The target was a pyridoxamine 5'-phosphate oxidase N-terminal domain-containing protein.

Target sequence, possibly a single domain: MQTTGSTRRDLRERTRDTLERLDRERDIWLATAHPGHGPHQVPLWFWWDGESVWMCTGETSATARNARAEPRVRLALPDTFDVVVLRGEAECFPAPDVPAEAADAFAGKFGWDPRAEDGPFLYIRVVPRTVLAWRGEPELRGRVIVRDGEWLDRDRGGAWVDRDRDRERVDRDRG

Starting minibinder: MEETLNEEEAEEFLESEAREVLEDMEKDGESFSGVSFDEAFKMALRILKSQAKNGFVITRETVAYVVRHVLFML

All structures and changes in binding described here were predicted, not measured.

## Variant 1: Arg46 and Phe72

The first variant changed the binder's arginine 46 to lysine and phenylalanine 72 to glutamine. Arg46, in helix 2, formed a salt bridge with the target's Glu117, while Phe72, in helix 3, rested on the target's Val42 and Pro43.

Under this variant, the predicted interaction was essentially unaffected, and the starting design stayed. Lys46 kept the salt bridge, and Gln72 still lay against Pro43, though not Val42. A positive charge of either kind seemed to serve at 46, and position 72 apparently needed no aromatic ring.

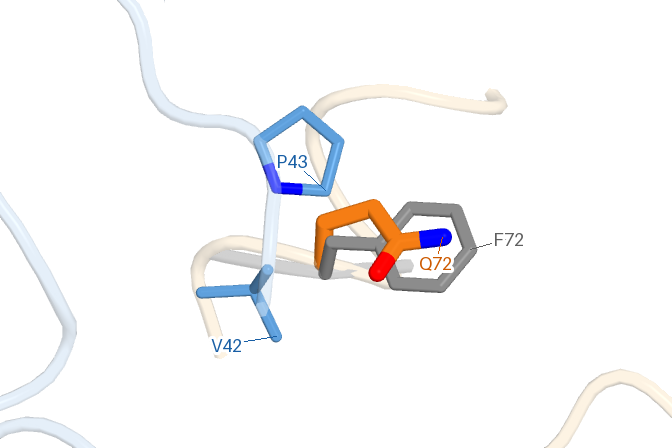
Phenylalanine 72 to glutamine beside the target's Val42 and Pro43, with the old side chain gray, the new one orange and target residues blue. In every panel, a dashed line is a polar contact in that particular model; the text goes by what most predictions agree on, which may be fewer bonds.

## Variant 2: Met73 and Leu74

Next came methionine 73 to glutamate and leucine 74 to phenylalanine, at the binder's tail. Met73 packed against the target's Trp112 and hydrogen-bonded through its backbone to Thr57 and Gly58. Leu74 leaned on the target's Phe121.

When these replacements were modeled, the complex was destabilized, and both were dropped. Glu73 made hydrogen bonds to the target's His40, Thr57, Ser61 and Thr63 but left Trp112, and Phe74 only grazed Phe121. The new polar contacts probably could not repay the lost packing.

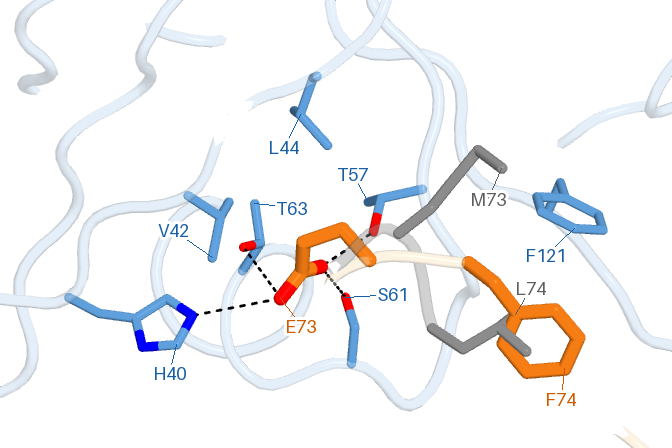
Methionine 73 to glutamate and leucine 74 to phenylalanine, with target residues including His40, Thr57, Ser61 and Phe121.

## Variant 3: Gln51 and Ala64

This variant combined glutamine 51 to leucine with alanine 64 to valine. Gln51, in helix 2, hydrogen-bonded to the backbone of the target's Phe110 and Gly111. Ala64, in helix 3, had no lasting contact with the target.

The pair left the design a much weaker predicted binder and was discarded. Leu51 lost those bonds, and Val64 stayed out of contact. The binder's Phe56 also came off Phe110 and Gly111, and its Val66 off the target's Trp45. A leucine side chain cannot hydrogen-bond, which may have unseated this region, although the bulkier Val64 could have contributed.

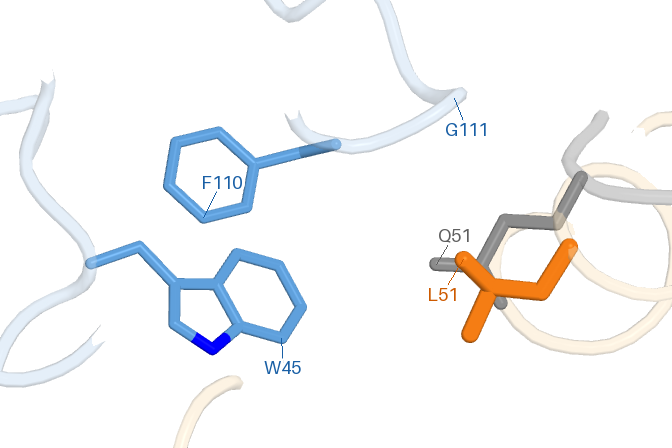
Glutamine 51 to leucine near the target's Trp45, Phe110 and Gly111.

## Variant 4: Met43 and Gln51

Here the replacements were methionine 43 to phenylalanine and glutamine 51 to tyrosine, both in helix 2. Met43 lay against the target's Trp112, Glu117 and Phe121, and Gln51 held the target's backbone at Phe110 and Gly111.

Predicted affinity fell sharply, so the starting design remained. Phe43 kept methionine's partners. Tyr51 hydrogen-bonded to the target's Arg26 and packed on Phe110, but gave up the backbone bonds. Their loss was shared with the previous variant, making it the likelier cause.

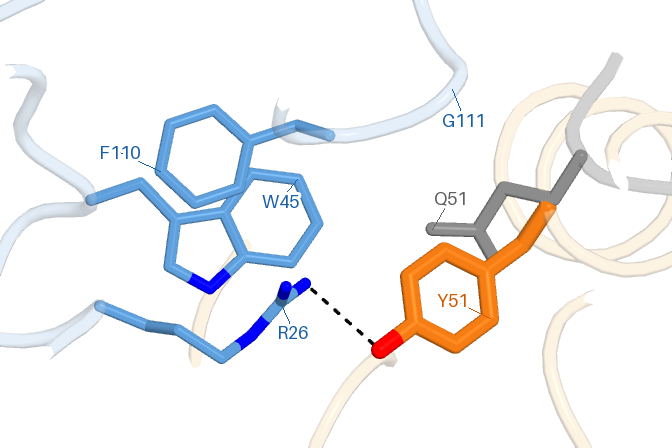
Glutamine 51 to tyrosine among the target's Arg26, Trp45, Phe110 and Gly111.

## Variant 5: Met43 and Phe72

The binder's methionine 43 went to glutamine and phenylalanine 72 to asparagine. Both had made packing contacts with the target, Met43 on Trp112, Glu117 and Phe121, and Phe72 on Val42 and Pro43.

With this variant, interaction was predicted to be favored, and it became the best design so far. Gln43 traded its packing for a hydrogen bond to Glu117, while the smaller Asn72 still touched Val42 and Pro43. An amide is a natural partner for a carboxylate, which may explain the gain, but neither replacement was tested alone.

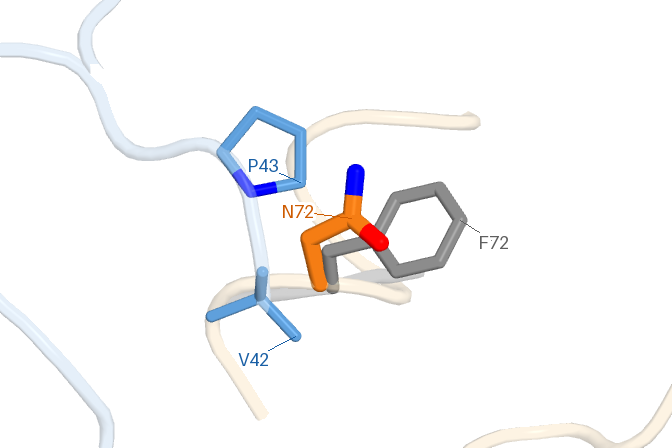
Phenylalanine 72 to asparagine next to the target's Val42 and Pro43.

## Variant 6: Met73 and Leu74

The tail then received methionine 73 to glutamine and leucine 74 to lysine. In the best design so far, Met73 packed on the target's Thr57, Trp112 and Phe121 and made backbone bonds to Thr57 and Gly58. Leu74 also touched Phe121.

The modeled complex was less stable, and neither replacement was kept. Gln73 packed only on the target's Leu44, Lys74 merely brushed His40, and the binder's Gln43 lost its bond to Glu117. Polar side chains seemed unable to hold the tail on this aromatic patch.

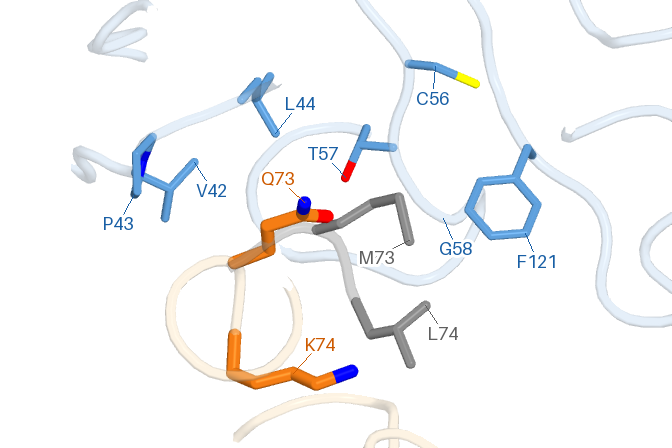
Methionine 73 to glutamine and leucine 74 to lysine, with target residues including Leu44, Thr57, Gly58 and Phe121.

## Variant 7: Tyr65 and Leu74

This variant paired tyrosine 65 to methionine with leucine 74 to isoleucine. Tyr65, in helix 3, both packed against and hydrogen-bonded to the target's Asp27 and Trp45. Leu74 sat on the target's Phe121.

The result was a weaker predicted binder, which was set aside. Met65 made only glancing contact with the target's Arg26, and Ile74 with Ser61. Methionine lacks tyrosine's ring and hydroxyl, and isoleucine branches closer to the backbone than leucine, so either mismatch could have mattered.

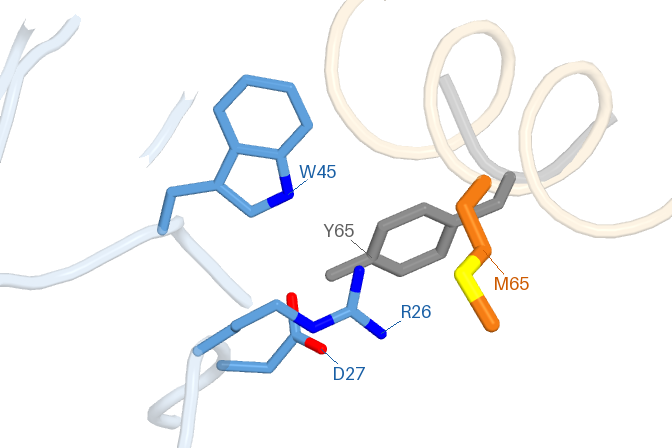
Tyrosine 65 to methionine near the target's Arg26, Asp27 and Trp45.

## Variant 8: Glu2 and Leu71

The next replacements were glutamate 2 to aspartate, near the binder's N-terminus, and leucine 71 to isoleucine, in helix 3. Neither original residue touched the target consistently.

Predicted affinity stayed about where it was, and the best design so far was unchanged. The new side chains also made no steady contact, so these conservative swaps probably had little to disturb.

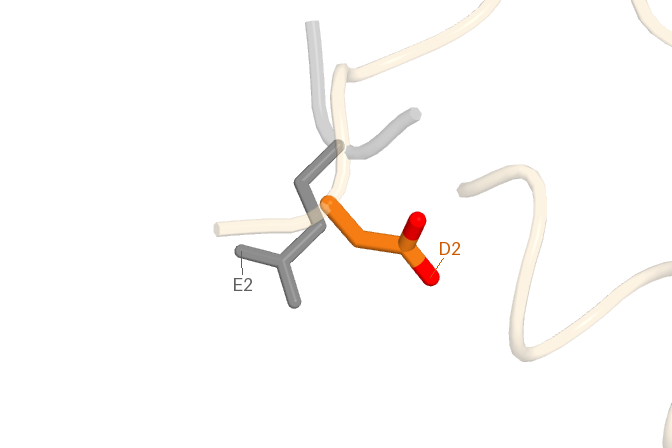
Glutamate 2 to aspartate, with the old binder laid onto the new pose and no target residue close enough to draw.

## Variant 9: Ser33 and His69

This variant changed serine 33 to asparagine and histidine 69 to phenylalanine. Ser33 sat in a loop without regular target contact, while His69, in helix 3, packed on the target's Leu44 and Trp45.

The predicted interaction was favored under this variant, which became the best design so far. Phe69 kept both partners and also reached the target's Trp112, while Asn33 stayed off the interface. A nonpolar ring plausibly suited this leucine and tryptophan surface better than histidine did, though a contribution from Asn33 could not be excluded.

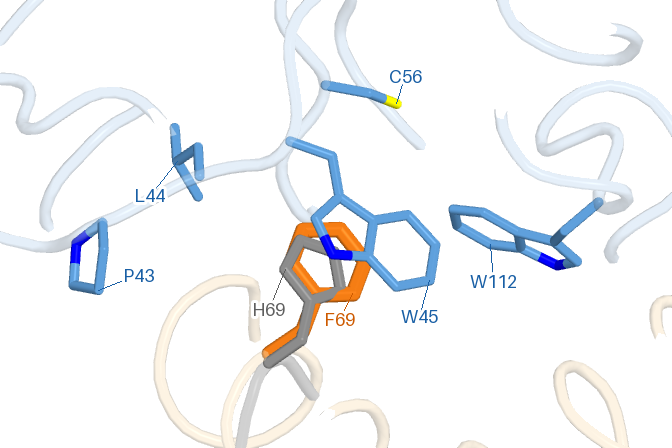
Histidine 69 to phenylalanine, with target residues including Leu44, Trp45 and Trp112.

## Variant 10: Ala10 and Tyr65

Next were alanine 10 to methionine and tyrosine 65 to aspartate. Ala10, in helix 1, had no steady partner on the target, whereas Tyr65 engaged the target's Asp27 and Trp45.

Modeling the pair gave a destabilized complex, so it was not carried forward. Met10 found no partner, and Asp65 scarcely reached Trp45. Losing tyrosine's packing and hydrogen bonds was the likely cost, and an acid was probably a poor neighbor for Asp27.

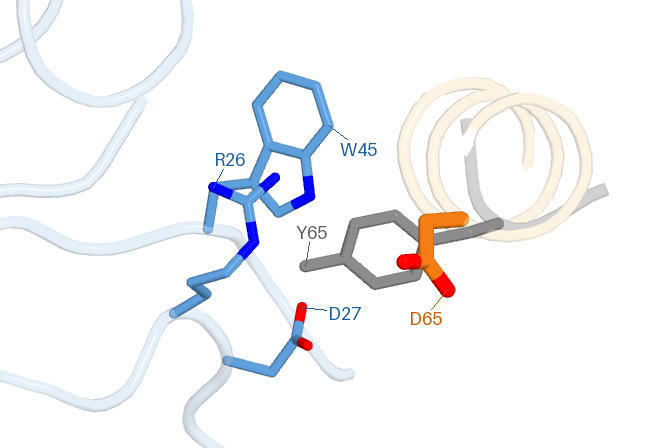
Tyrosine 65 to aspartate beside the target's Arg26, Asp27 and Trp45.

## Variant 11: Glu30 and Glu61

The binder's glutamate 30 went to valine, in a loop, and glutamate 61 to aspartate, in helix 3. Neither glutamate had lasting contact with the target.

These replacements left an about equally good predicted binder and were not adopted. Val30 and Asp61 remained out of steady contact, which probably explains why even removing a charge mattered little.

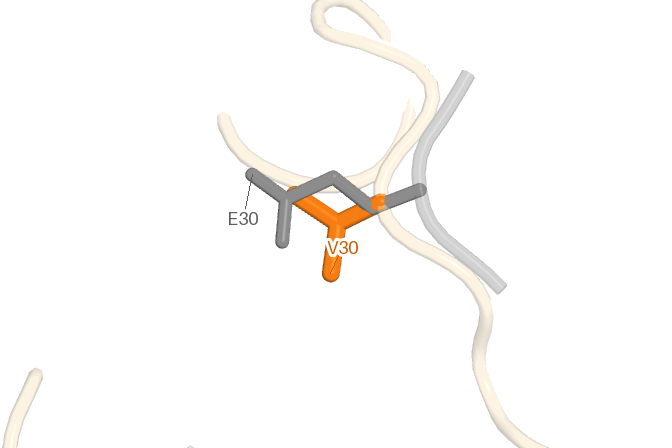
Glutamate 30 to valine, with no target residue near enough to be drawn.

## Variant 12: Phe56 and Leu74

This variant combined phenylalanine 56 to tyrosine with leucine 74 to lysine. Phe56, in the loop before helix 3, covered the target's Phe110 and Gly111, and Leu74 packed on the target's Phe121.

Predicted affinity dropped steeply, and both were discarded. Tyr56 kept the packing and added hydrogen bonds to the target's backbone at Gly108, Lys109 and Gly111. Lys74 left Phe121, barely meeting Ser61 and Ala62. That departure may have hurt, but the contacts did not explain so large a drop.

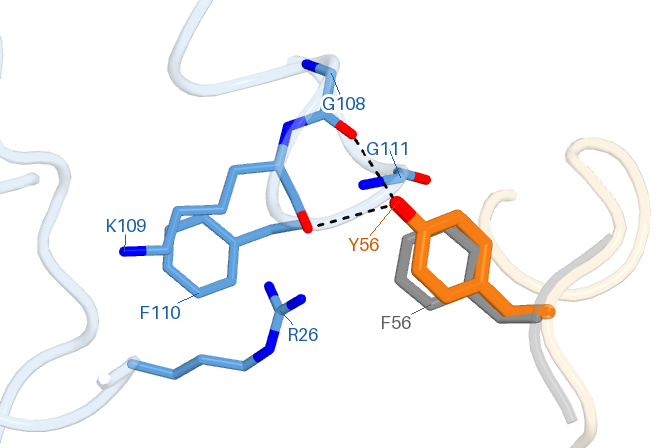
Phenylalanine 56 to tyrosine, with the target's Arg26 and Gly108 through Gly111.

## Variant 13: Gln43 and Phe56

Here glutamine 43 went to asparagine and phenylalanine 56 to aspartate. Gln43 had hydrogen-bonded to the target's Glu117, and Phe56 had rested on the target's Phe110 and Gly111.

Under this variant, the predicted interaction was strongly disfavored, and the best design so far stood. No reliable binding arrangement emerged, so new contacts could not be read. Asparagine may have been too short for Glu117, and aspartate would put a charge where a nonpolar ring had packed.

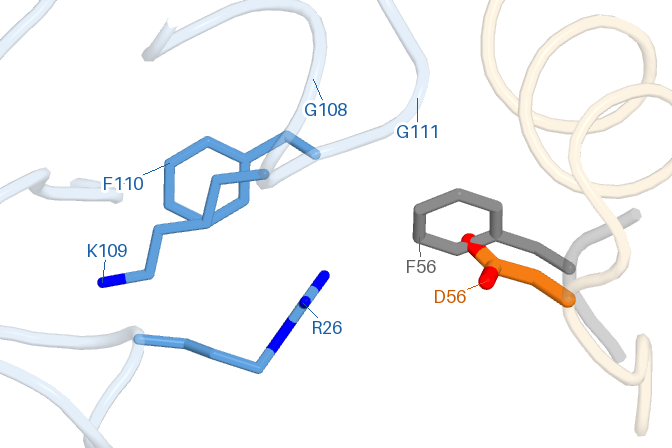
Phenylalanine 56 to aspartate, with target residues including Phe110 and Gly111.

## Variant 14: Gln43 and Leu74

The replacements were glutamine 43 to glutamate and leucine 74 to glutamate. The original residues met the target at Glu117 and Phe121, respectively.

When these were modeled, the complex was greatly destabilized, and neither was retained. The binder's placement was again too uncertain to assign contacts. Glu43 would be expected to repel Glu117, and Glu74 would be a poor match for Phe121's ring.

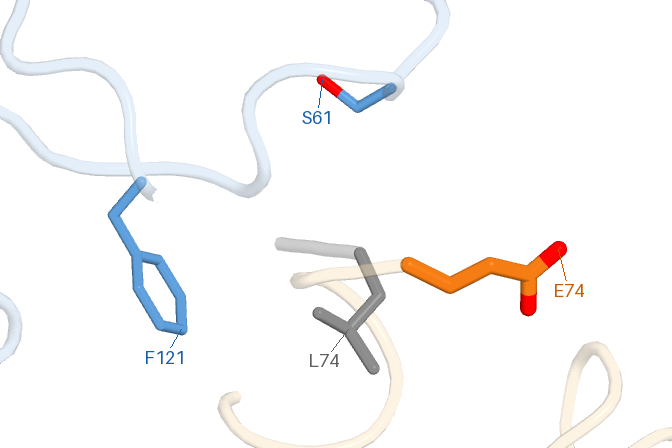
Leucine 74 to glutamate, with the target's Ser61 and Phe121.

## Variant 15: Phe56 and Tyr65

This variant changed phenylalanine 56 to glutamine and tyrosine 65 to aspartate. The two rings had lain on the target, Phe56 at Phe110 and Gly111, and Tyr65 at Asp27 and Trp45.

The pair made for a weaker predicted binder and was dropped. Gln56 only skimmed the target's Gly108 through Gly111. Asp65 formed a salt bridge with the target's Arg26 and bonded to Trp45, but sat near the like-charged Asp27. The binder's Leu74 also slipped off the target's Phe121. The salt bridge apparently could not offset the missing rings and the repulsion.

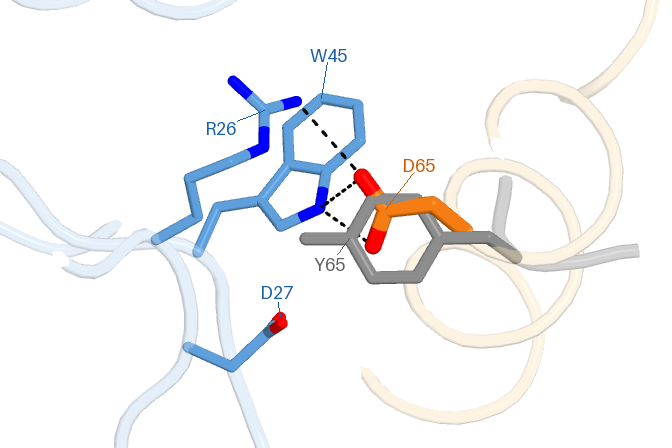
Tyrosine 65 to aspartate among the target's Arg26, Asp27 and Trp45.

## The resulting design

The best design overall was variant 9, predicted to bind better than the start. It carried serine 33 to asparagine, methionine 43 to glutamine, histidine 69 to phenylalanine and phenylalanine 72 to asparagine.

Final sequence: MEETLNEEEAEEFLESEAREVLEDMEKDGESFNGVSFDEAFKQALRILKSQAKNGFVITRETVAYVVRFVLNML

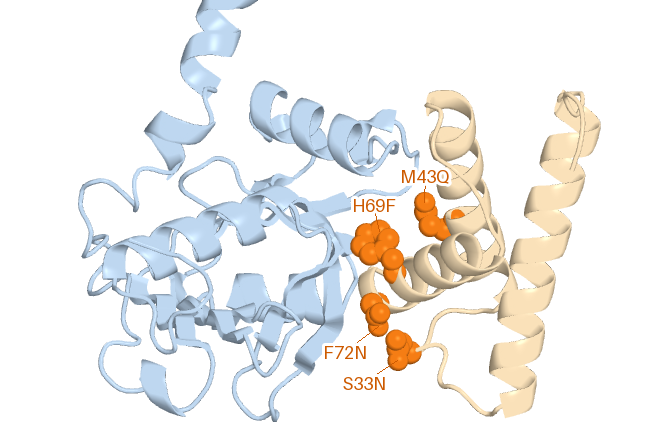
The final complex, with the target pale blue, the binder pale orange and side chains that differ from the start as orange spheres.

## What this target wants from a binder

The predictions favored nonpolar packing on the target's aromatic residues. The binder's Ile47, Val66 and Phe69 gathered around the target's Trp45, with Ile47 and Phe69 also reaching Trp112. Phe56 covered the target's Phe110, and Met73 and Leu74 held the tail against its Phe121.

The favored polar contacts were specific: glutamine at 51 for the target's backbone at Phe110 and Gly111, tyrosine at 65 for its Asp27 and Trp45, and glutamine at 43 with a positive charge at 46 for its Glu117. Position 72 accepted a small amide.

Replacements always came in pairs, so individual effects remained inferences. Still, the predictions argued against acids at 43, 56 or 65, polar side chains at 73 or 74, and giving up Gln51, Phe56, Tyr65 or Leu74. New hydrogen bonds did not rescue variants that lost those contacts.